# Nanobody substitutions against the PH domain of human oxysterol-binding protein-related protein 9

The surface covered by the nanobody is a loop and its neighbouring strands on the PH domain of human oxysterol-binding protein-related protein 9. All structures here are predictions, and every statement about binding is inferred from them, with nothing measured.

Target sequence: ASIMEGPLSKWTNVMKGWQYRWFVLDYNAGLLSYYTSKDKMMRGSRRGCVRLRGAVIGIDDEDDSTFTITVDQKTFHFQARDADEREKWIHALEETIL

Starting nanobody: QVQLQESGGGLVQAGGSLRLSCAASGTSIRNYVAGWYRQAPGKERELVASITPGGSTDYADSVKGRFTISRDNAKNTVYLQMNSLKPEDTAVYYCAVANAAYGDSPRGKKYWGQGTQVTVSS

In silico complex, binder last:
């Protein structure tokens, strides 16, 4: 398929902490879009996006469910439900960045 | 090093209003994100409202249109105006602040007040 989608938590800020978002990775566009829910995605009401050109994926040795995307000197923090889901997302993101 | 003291809580009838204050000491909170949380018995603490140093605000859906967060940097104080109160607003309300410089990182430290009780009777 030309997309991958599913839930991840995204760090928003210290007040709100981790917030679930529905993510859509478009392999062809190199774009990771996120919505506050799957329903909002179905309605086209996008919360935000990350253009993946030049992005670098990072991981934390102490937490096997989290990863980062750094692009344009901004770092976004994500948390998957477990290590297996993290690896699926990292694999898809790395293929898209290439 | 930052200490927060809430005030303004109490007992109020449904439909009434209260204004909570959060006085900070130890350092200026001008560059801090500030927020109000509440915790009802048997429930987890939830974010009610937040305000950035630049004045951008955010609210829980359950309080939009009824609550207003504000700040007065000269008084080093954060406020929560609560209007049209409902019994479900009954909770201990806590003030919290965090340095905005760390707001992009999960490692940012949040400072808490002791809480003030708000009880809304029907």
């Amino acid at each position: 398929a030309s997309i991958m989608e599913g839930p991840l938590s995204k760090w928003t800020n210290v007040m709100k902490g981790w917030q679930y978002r529905w993510f859509v990775l478009d392999y062809n566009a190199g774009l990771l879009s996120y919505y506050t829910s799957k329903d909002k995605m179905m309605r086209g009401s996008r919360r935000g996006c990350v253009r993946l050109r030049g992005a670098v994926i990072g991981i934390d040795d102490e937490d096997d469910s989290t990863f980062t995307i750094t692009v344009d000197q901004k770092t976004f923090h994500f948390q998957a439900r477990d290590a297996d889901e993290r690896e699926k997302w990292i694999h898809a993101l790395e293929e898209t960045i290439l | 090093q930052v200490q927060l003291q809430e005030s303004g809580g109490g007992l109020v009838q449904a439909g009434g209003s209260l204004r909570l204050s959060c006085a900070a000491s130890g350092t200026s909170i001008r560059n801090y994100v500030a927020g109000w949380y509440r915790q009802a018995p048997g429930k987890e603490r939830e974010l009610v409202a937040s305000i950035t140093p630049g004045g951008s605000t955010d609210y829980a859906d359950s309080v939009k249109g009824r609550f207003t967060i504000s700040r007065d940097n000269a008084k080093n104080t954060v406020y929560l105006q609560m209007n049209s109160l409902k019994p479900e607003d009954t909770a201990v309300y806590y003030c919290a602040v965090a340095n905005a410089a760390y707001g992009d990182s999960p490692r940012g430290k949040k400072y808490w007040g002791q809480g003030t009780q708000v009880t809304v009777s029907s």

Residues are numbered sequentially along each chain, without an antibody numbering scheme. The target loop carries N13, V14, M15 and K16, with W11, W18, T75 and H77 on nearby strands and D60 in another loop. Initially, binder V33, Y37 and L47 surround target M15, while binder D58 pairs with K16. The binder's CDR3 rests on V14, W11, W18 and H77.

Each round modifies the baseline, meaning the best design so far, and is compared with it. Substitutions are always in the binder.

## Round 1

V33->T in CDR1 is combined with A98->S and G108->Y in CDR3. V33 packs on target M15 and A98 on V14, which G108 only grazes. The variant underperforms in silico and is set aside. It has no reliable pose. Hydroxyl groups may suit these nonpolar contacts poorly, or the tyrosine may be too large.

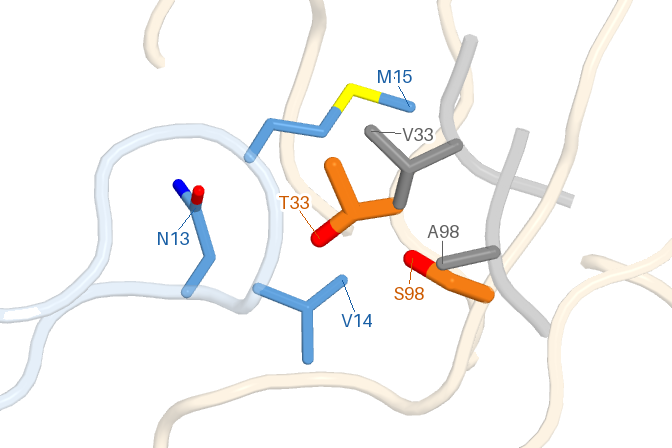
A98->S and V33->T beside target N13, V14 and M15, with old side chains gray, new ones orange and target residues blue. Throughout, dashed lines are the polar contacts of just the one model drawn; the text goes by what most predictions agree on, which may be fewer bonds.

## Round 2

A34->L alters a CDR1 residue in faint contact with target M15, and D104->Y a CDR3 residue that brushes W11 and H77. Predicted affinity decreases, so the baseline stays. The variant cannot be placed with confidence. Both replacements add bulk, and either could disturb the fit.

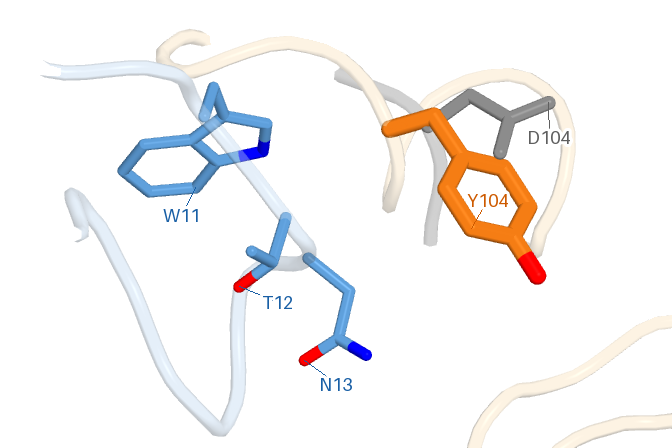
D104->Y with target W11, T12 and N13.

## Round 3

Y102->L and R107->K change CDR3 residues that have no consistent contact with the target. The modelled interface improves, and both are carried forward. L102 still makes no lasting contact, while K107 just reaches target D60. Opposite charges could help there, but arginine is also positive, and such a faint contact does not explain the gain.

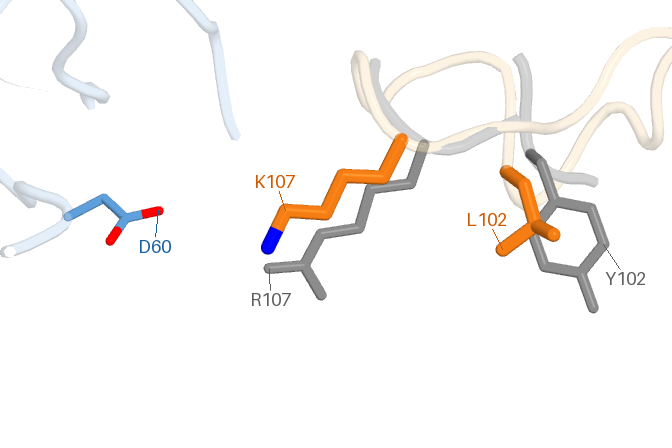
R107->K and Y102->L with target D60.

## Round 4

D104->N removes the charge from a side chain at the fringe of target W11 and H77. The substitution is predicted to be harmless but brings no gain, and it is not kept. N104 makes the same light contacts, suggesting that the charge matters little here.

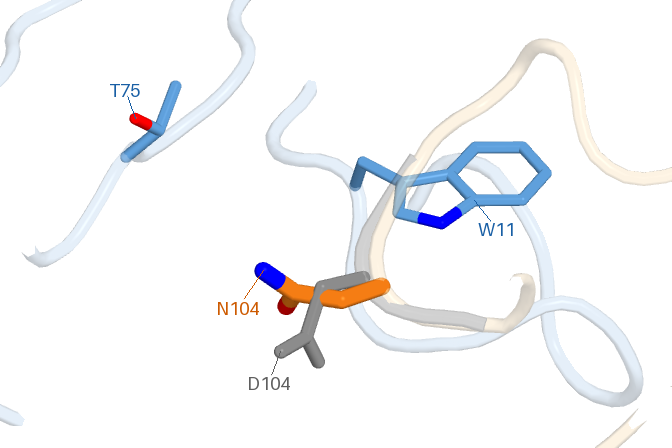
D104->N with target W11 and T75.

## Round 5

G103->D adds a side chain to a CDR3 position whose backbone hydrogen-bonds to target W11 and to the backbone of V14. Predicted affinity increases, and the variant becomes the baseline. D103 preserves those bonds, packs on N13 and adds a side-chain hydrogen bond to the V14 backbone. A short carboxylate is well suited to accepting a bond from an exposed backbone NH, which probably secures CDR3 against the target loop.

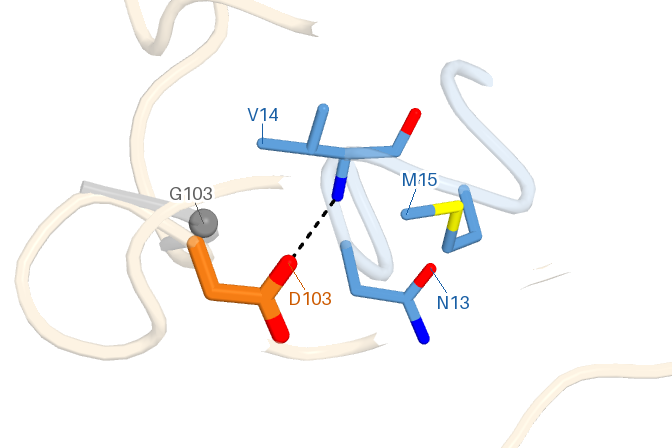
G103->D with target N13, V14 and M15.

## Round 6

A96->L, D104->S and S105->D are made together in CDR3. A96 barely reaches target M15, the D104 backbone now hydrogen-bonds to H77, and S105 skims W11, V14 and H77. This combination outperforms the baseline in silico and replaces it.

L96 packs on M15, while S104 and D105 touch W11 and H77 only lightly. The backbone bond to H77 is lost, as are the packing of binder L47 on K16 and a hydrogen bond from binder K110 to the V14 backbone. Fuller nonpolar burial of the methionine is a plausible benefit, although leucine is not tested alone.

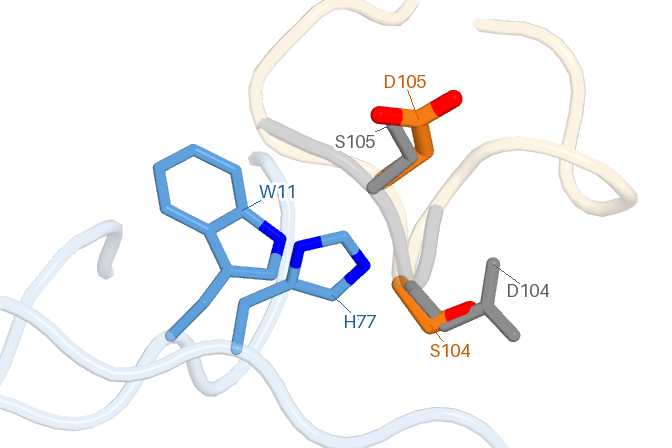
D104->S and S105->D with target W11 and H77.

## Round 7

A101->E changes a CDR3 residue with no steady target contact, and S104->N one that grazes W11 and H77. Predicted affinity is about the same, and neither is adopted. E101 also stays clear of the target. N104 hydrogen-bonds to the backbone of T75 and, through its own backbone, to H77. These bonds may be worth little, or the glutamate may offset them.

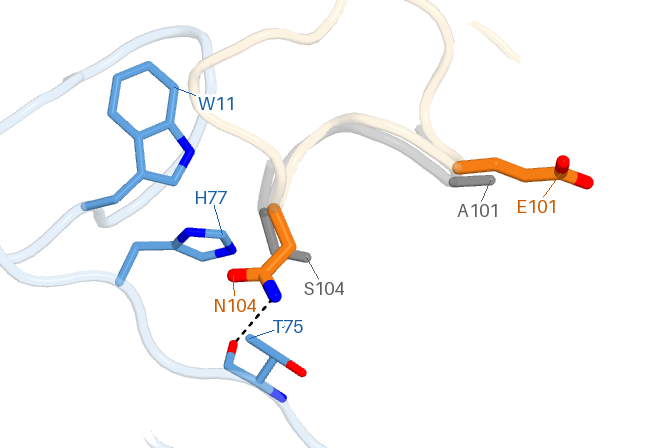
S104->N and A101->E with target W11, T75 and H77.

## Round 8

D58->R reverses the CDR2 charge that pairs with target K16, and D103->W replaces the aspartate bonded to the V14 backbone. The pair is predicted to be very harmful and is rejected. No credible pose emerges. Arginine would be expected to repel K16, and tryptophan cannot accept a hydrogen bond as aspartate does, so either could be responsible.

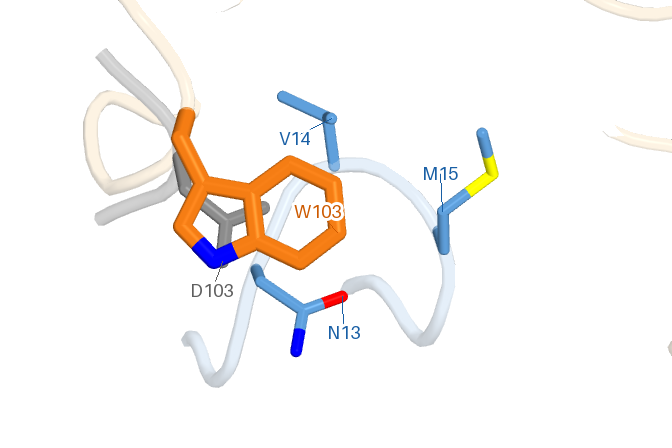
D103->W with target N13, V14 and M15.

## Round 9

S104->M and D105->E lengthen adjacent side chains that lightly touch target W11 and H77. The modelled interface deteriorates sharply, leaving the baseline in place. Both new residues keep those marginal contacts, and M104 also brushes T12. The contacts do not account for so large a loss, though longer side chains might shift the shape of CDR3.

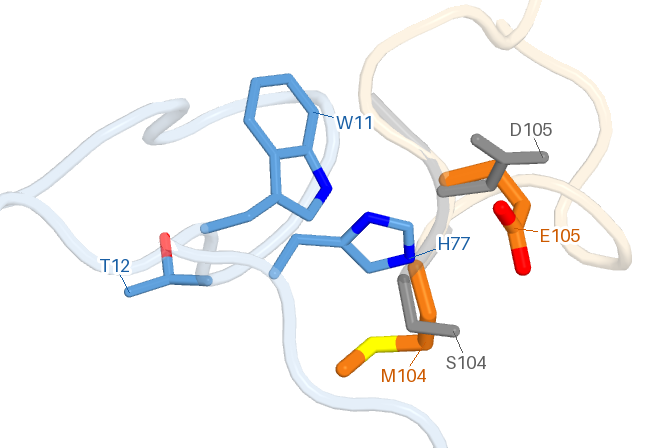
S104->M and D105->E with target W11, T12 and H77.

## Round 10

S50->F in CDR2 and A98->W in CDR3 put aromatic rings in place of small residues that pack on target M15 and V14, respectively. Predicted affinity decreases greatly, and both are dropped. The complex has no dependable pose. One or both rings probably fill space that the target loop needs.

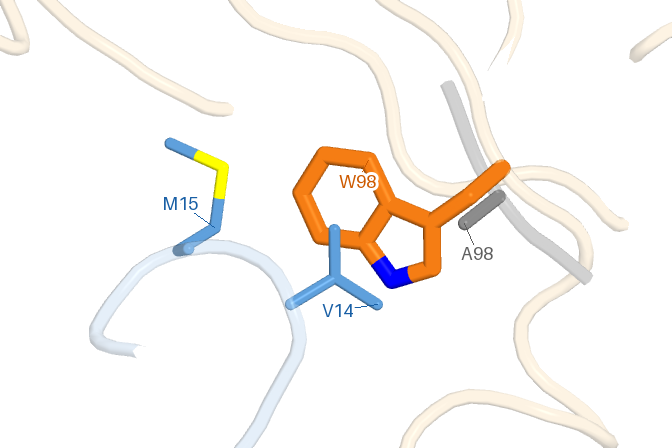
A98->W with target V14 and M15.

## Round 11

D103->A and D105->S remove a carboxylate bonded to the backbone of target V14 and another near W11 and H77. The variant underperforms by a wide margin in silico and is discarded.

A103 retains its backbone bonds and packs on V14, but loses the side-chain bond and the packing on N13. S105 remains peripheral, and the S104 backbone gains a bond to W11. Losing D103 is the likelier cause, given round 5, though the change at 105 may contribute.

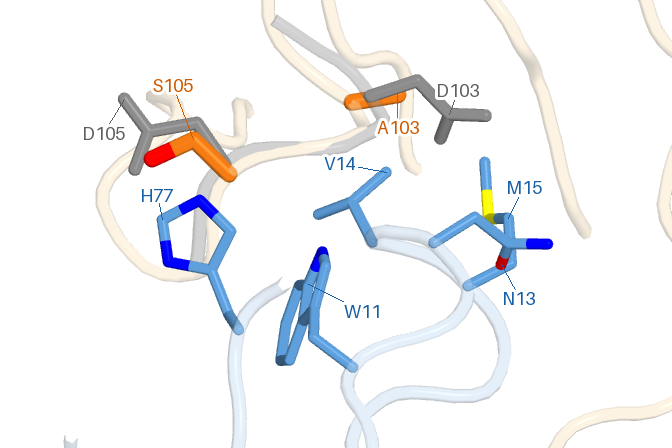
D103->A and D105->S with target W11, N13, V14, M15 and H77.

## Round 12

A34->G trims a residue that barely meets target M15, while D105->P replaces one at the edge of W11 and H77. The modelled interface deteriorates severely, and the baseline is retained. With no trustworthy pose, the cause is uncertain. Glycine loosens a backbone and proline restricts it, so either might distort the binding surface.

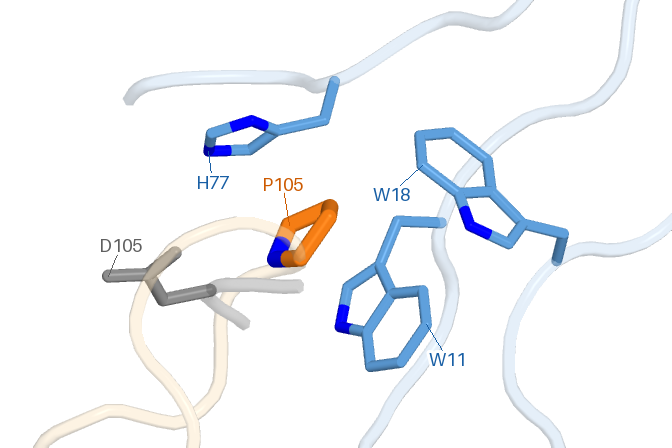
D105->P overlaid on the baseline pose, with target W11, W18 and H77.

## Round 13

D103->Y alone replaces the aspartate that packs on target N13 and bonds to W11 and V14. Predicted affinity decreases steeply, so aspartate stays.

Y103 hydrogen-bonds to N13, packs on N13, V14 and M15, and keeps the backbone pairing with V14. The side-chain bond to the V14 backbone disappears, and the backbone bond to W11 now comes from binder S104. Broader packing apparently cannot replace a well-placed carboxylate.

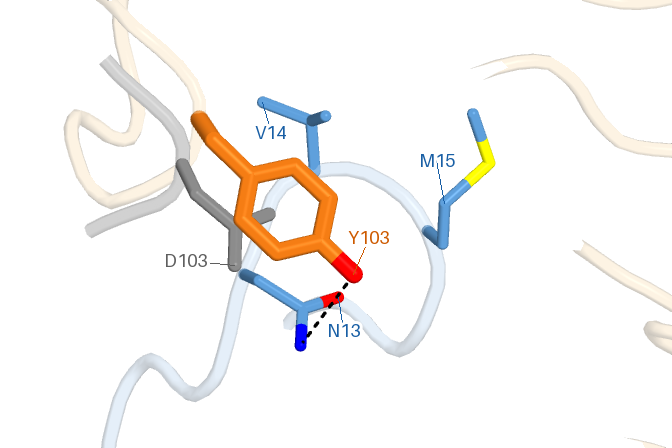
D103->Y with target N13, V14 and M15.

## Round 14

S50->K changes a residue packed on target M15, and S104->A one that skims W11 and H77. Together they are predicted to be strongly harmful, and neither is kept.

K50 still packs on M15, A104 remains marginal, and binder D103 gains packing on V14. However, the salt bridge between binder D58 and target K16 is lost. The new lysine may compete for D58 or repel K16.

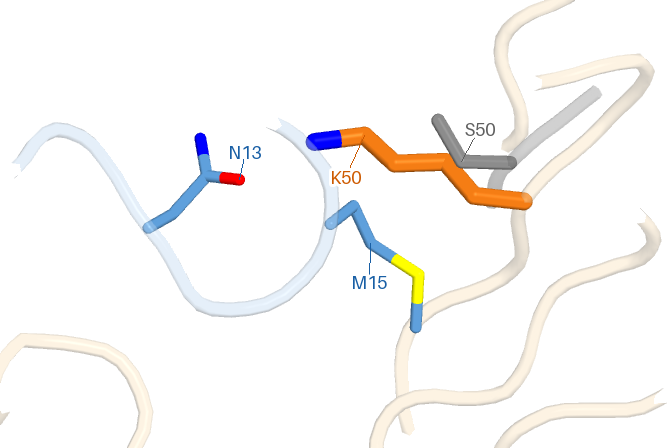
S50->K with target N13 and M15.

## Round 15

D103->N and D105->N neutralize the aspartates at the target loop and beside W11 and H77. P106->A also removes the ring that packs on W11, W18 and H77. The variant falls far below the baseline in silico and is abandoned. Its pose is unresolved. Weaker hydrogen bonding at 103 and lost packing at 106 are both plausible causes.

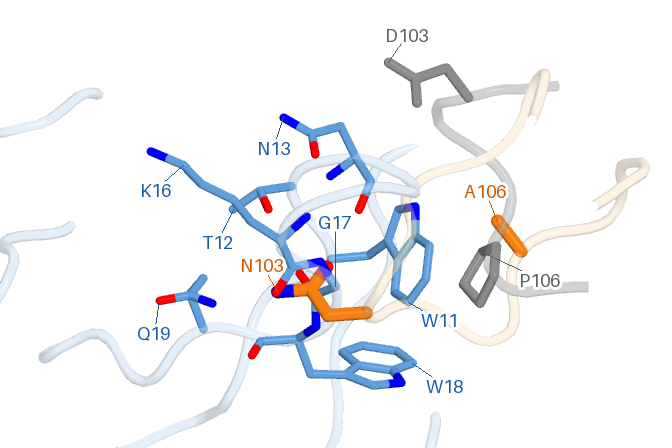
D103->N and P106->A overlaid on the baseline pose, with target W11, N13, K16, W18 and their neighbours.

## Round 16

S50->V, D58->W and D103->Y replace residues that respectively pack on target M15, pair with K16 and bond to the V14 backbone. The modelled interface deteriorates markedly, and the baseline stands.

V50 packs on M15, W58 packs on K16 without a salt bridge, and Y103 behaves as in round 13. Binder L47 regains K16 and the S104 backbone bonds to W11, while Y37 loses its packing on M15. Because D103->Y causes a large predicted loss alone, the other substitutions cannot be judged separately.

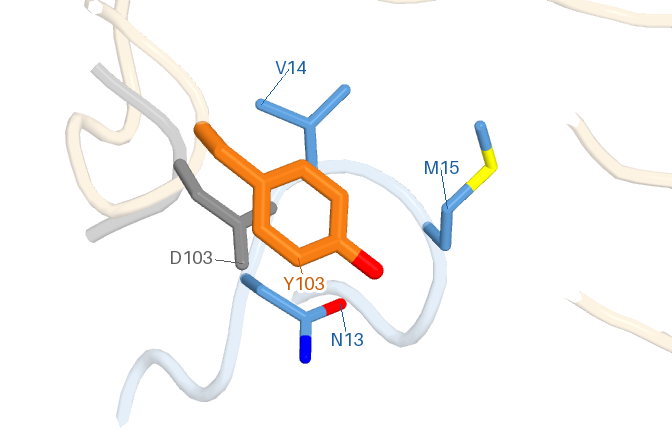
D103->Y with target N13, V14 and M15.

## Round 17

P106->L exchanges the proline lying against target W11, W18 and H77 for a larger, more flexible nonpolar residue. Predicted affinity decreases drastically, and proline is retained. No convincing pose is found. Hydrophobicity alone seems insufficient: the compact ring probably both fits the aromatic patch and holds CDR3 in shape.

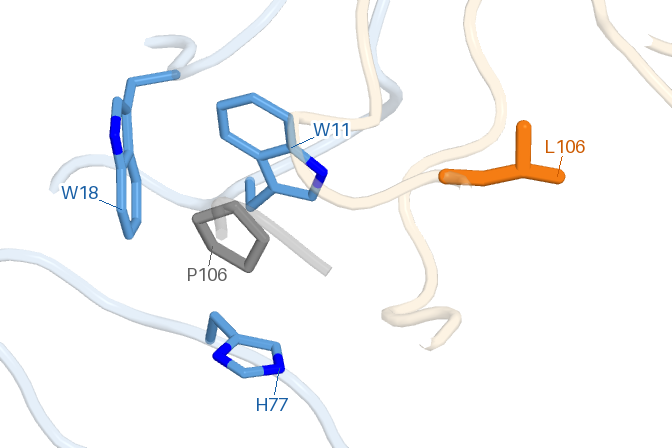
P106->L overlaid on the baseline pose, with target W11, W18 and H77.

## Round 18

G35->D adds a charge at a CDR1 position just touching target M15, and D103->E lengthens the side chain bonded to the V14 backbone. In silico the variant underperforms badly and is not pursued. It lacks a reliable pose. A carboxylate near the buried methionine could be costly, and glutamate may overshoot the position that aspartate reaches.

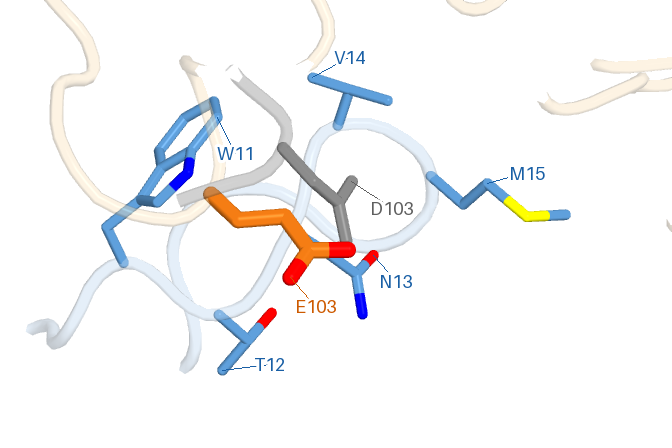
D103->E with target W11, T12, N13, V14 and M15.

## Round 19

S104->N changes a residue that grazes target W11 and H77, and G108->A one with no stable target contact. The pair is predicted to be helpful and becomes the baseline.

N104 bonds to the T75 backbone and, through its own backbone, to H77. A108 lightly touches V14, while binder Y37 loses its packing on M15. The same asparagine bonds bring no net gain in round 7, so alanine may help by stiffening CDR3, but its effect is not isolated.

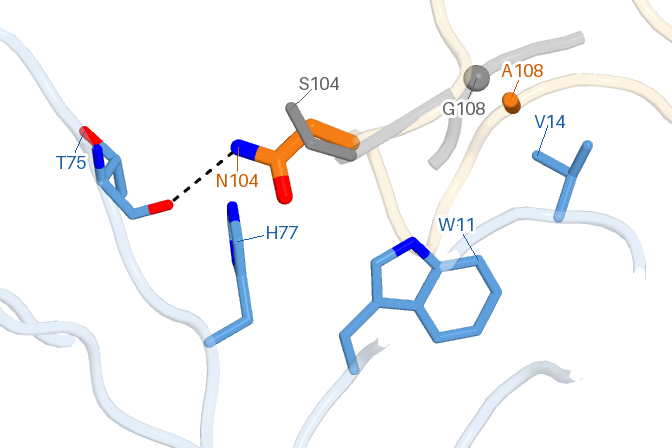
S104->N and G108->A with target W11, V14, T75 and H77.

## The resulting design

The round 19 variant is the best overall. It carries A96->L, Y102->L, G103->D, D104->N, S105->D, R107->K and G108->A, all in CDR3. It far outperforms the starting nanobody in silico, with a moderately confident modelled interface.

Final nanobody: QVQLQESGGGLVQAGGSLRLSCAASGTSIRNYVAGWYRQAPGKERELVASITPGGSTDYADSVKGRFTISRDNAKNTVYLQMNSLKPEDTAVYYCLVANAALDNDPKAKKYWGQGTQVTVSS

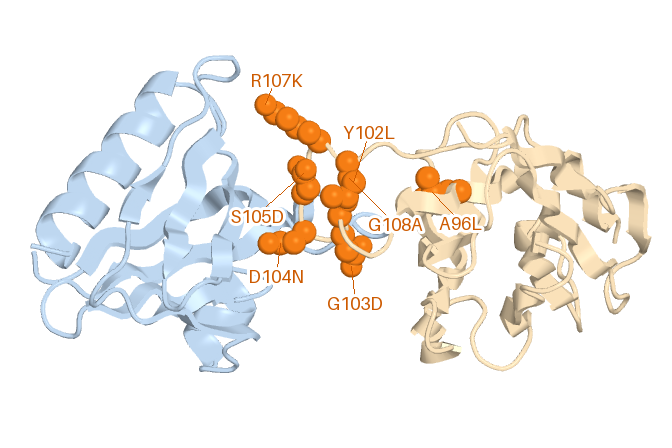
The final complex, with the target pale blue, the binder pale orange and side chains that differ from the start as orange spheres.

## What the target wants from a binder

The predictions favor a close, largely nonpolar pocket for target M15, formed by binder V33, L47, S50 and L96, with Y37 bonding to the methionine's backbone. Small A98 packs on target V14. Variants with aromatic rings at 50 and 98, or charges at 35 or 50, fare poorly, although each includes other changes.

The clearest preferences, supported by single substitutions, are aspartate at binder 103 to engage the target loop's backbone and proline at 106 against W11, W18 and H77. Every variant that replaces either suffers a large predicted loss.

Around this core, the models favor an acidic residue at binder 58 for target K16 and lysine at 107, which forms a salt bridge with D60 in the final complex. Position 104 accepts short polar side chains, with asparagine reaching T75. The predictions argue against crowding the target loop or trading its charge pairing and hydrogen bonds for bulk.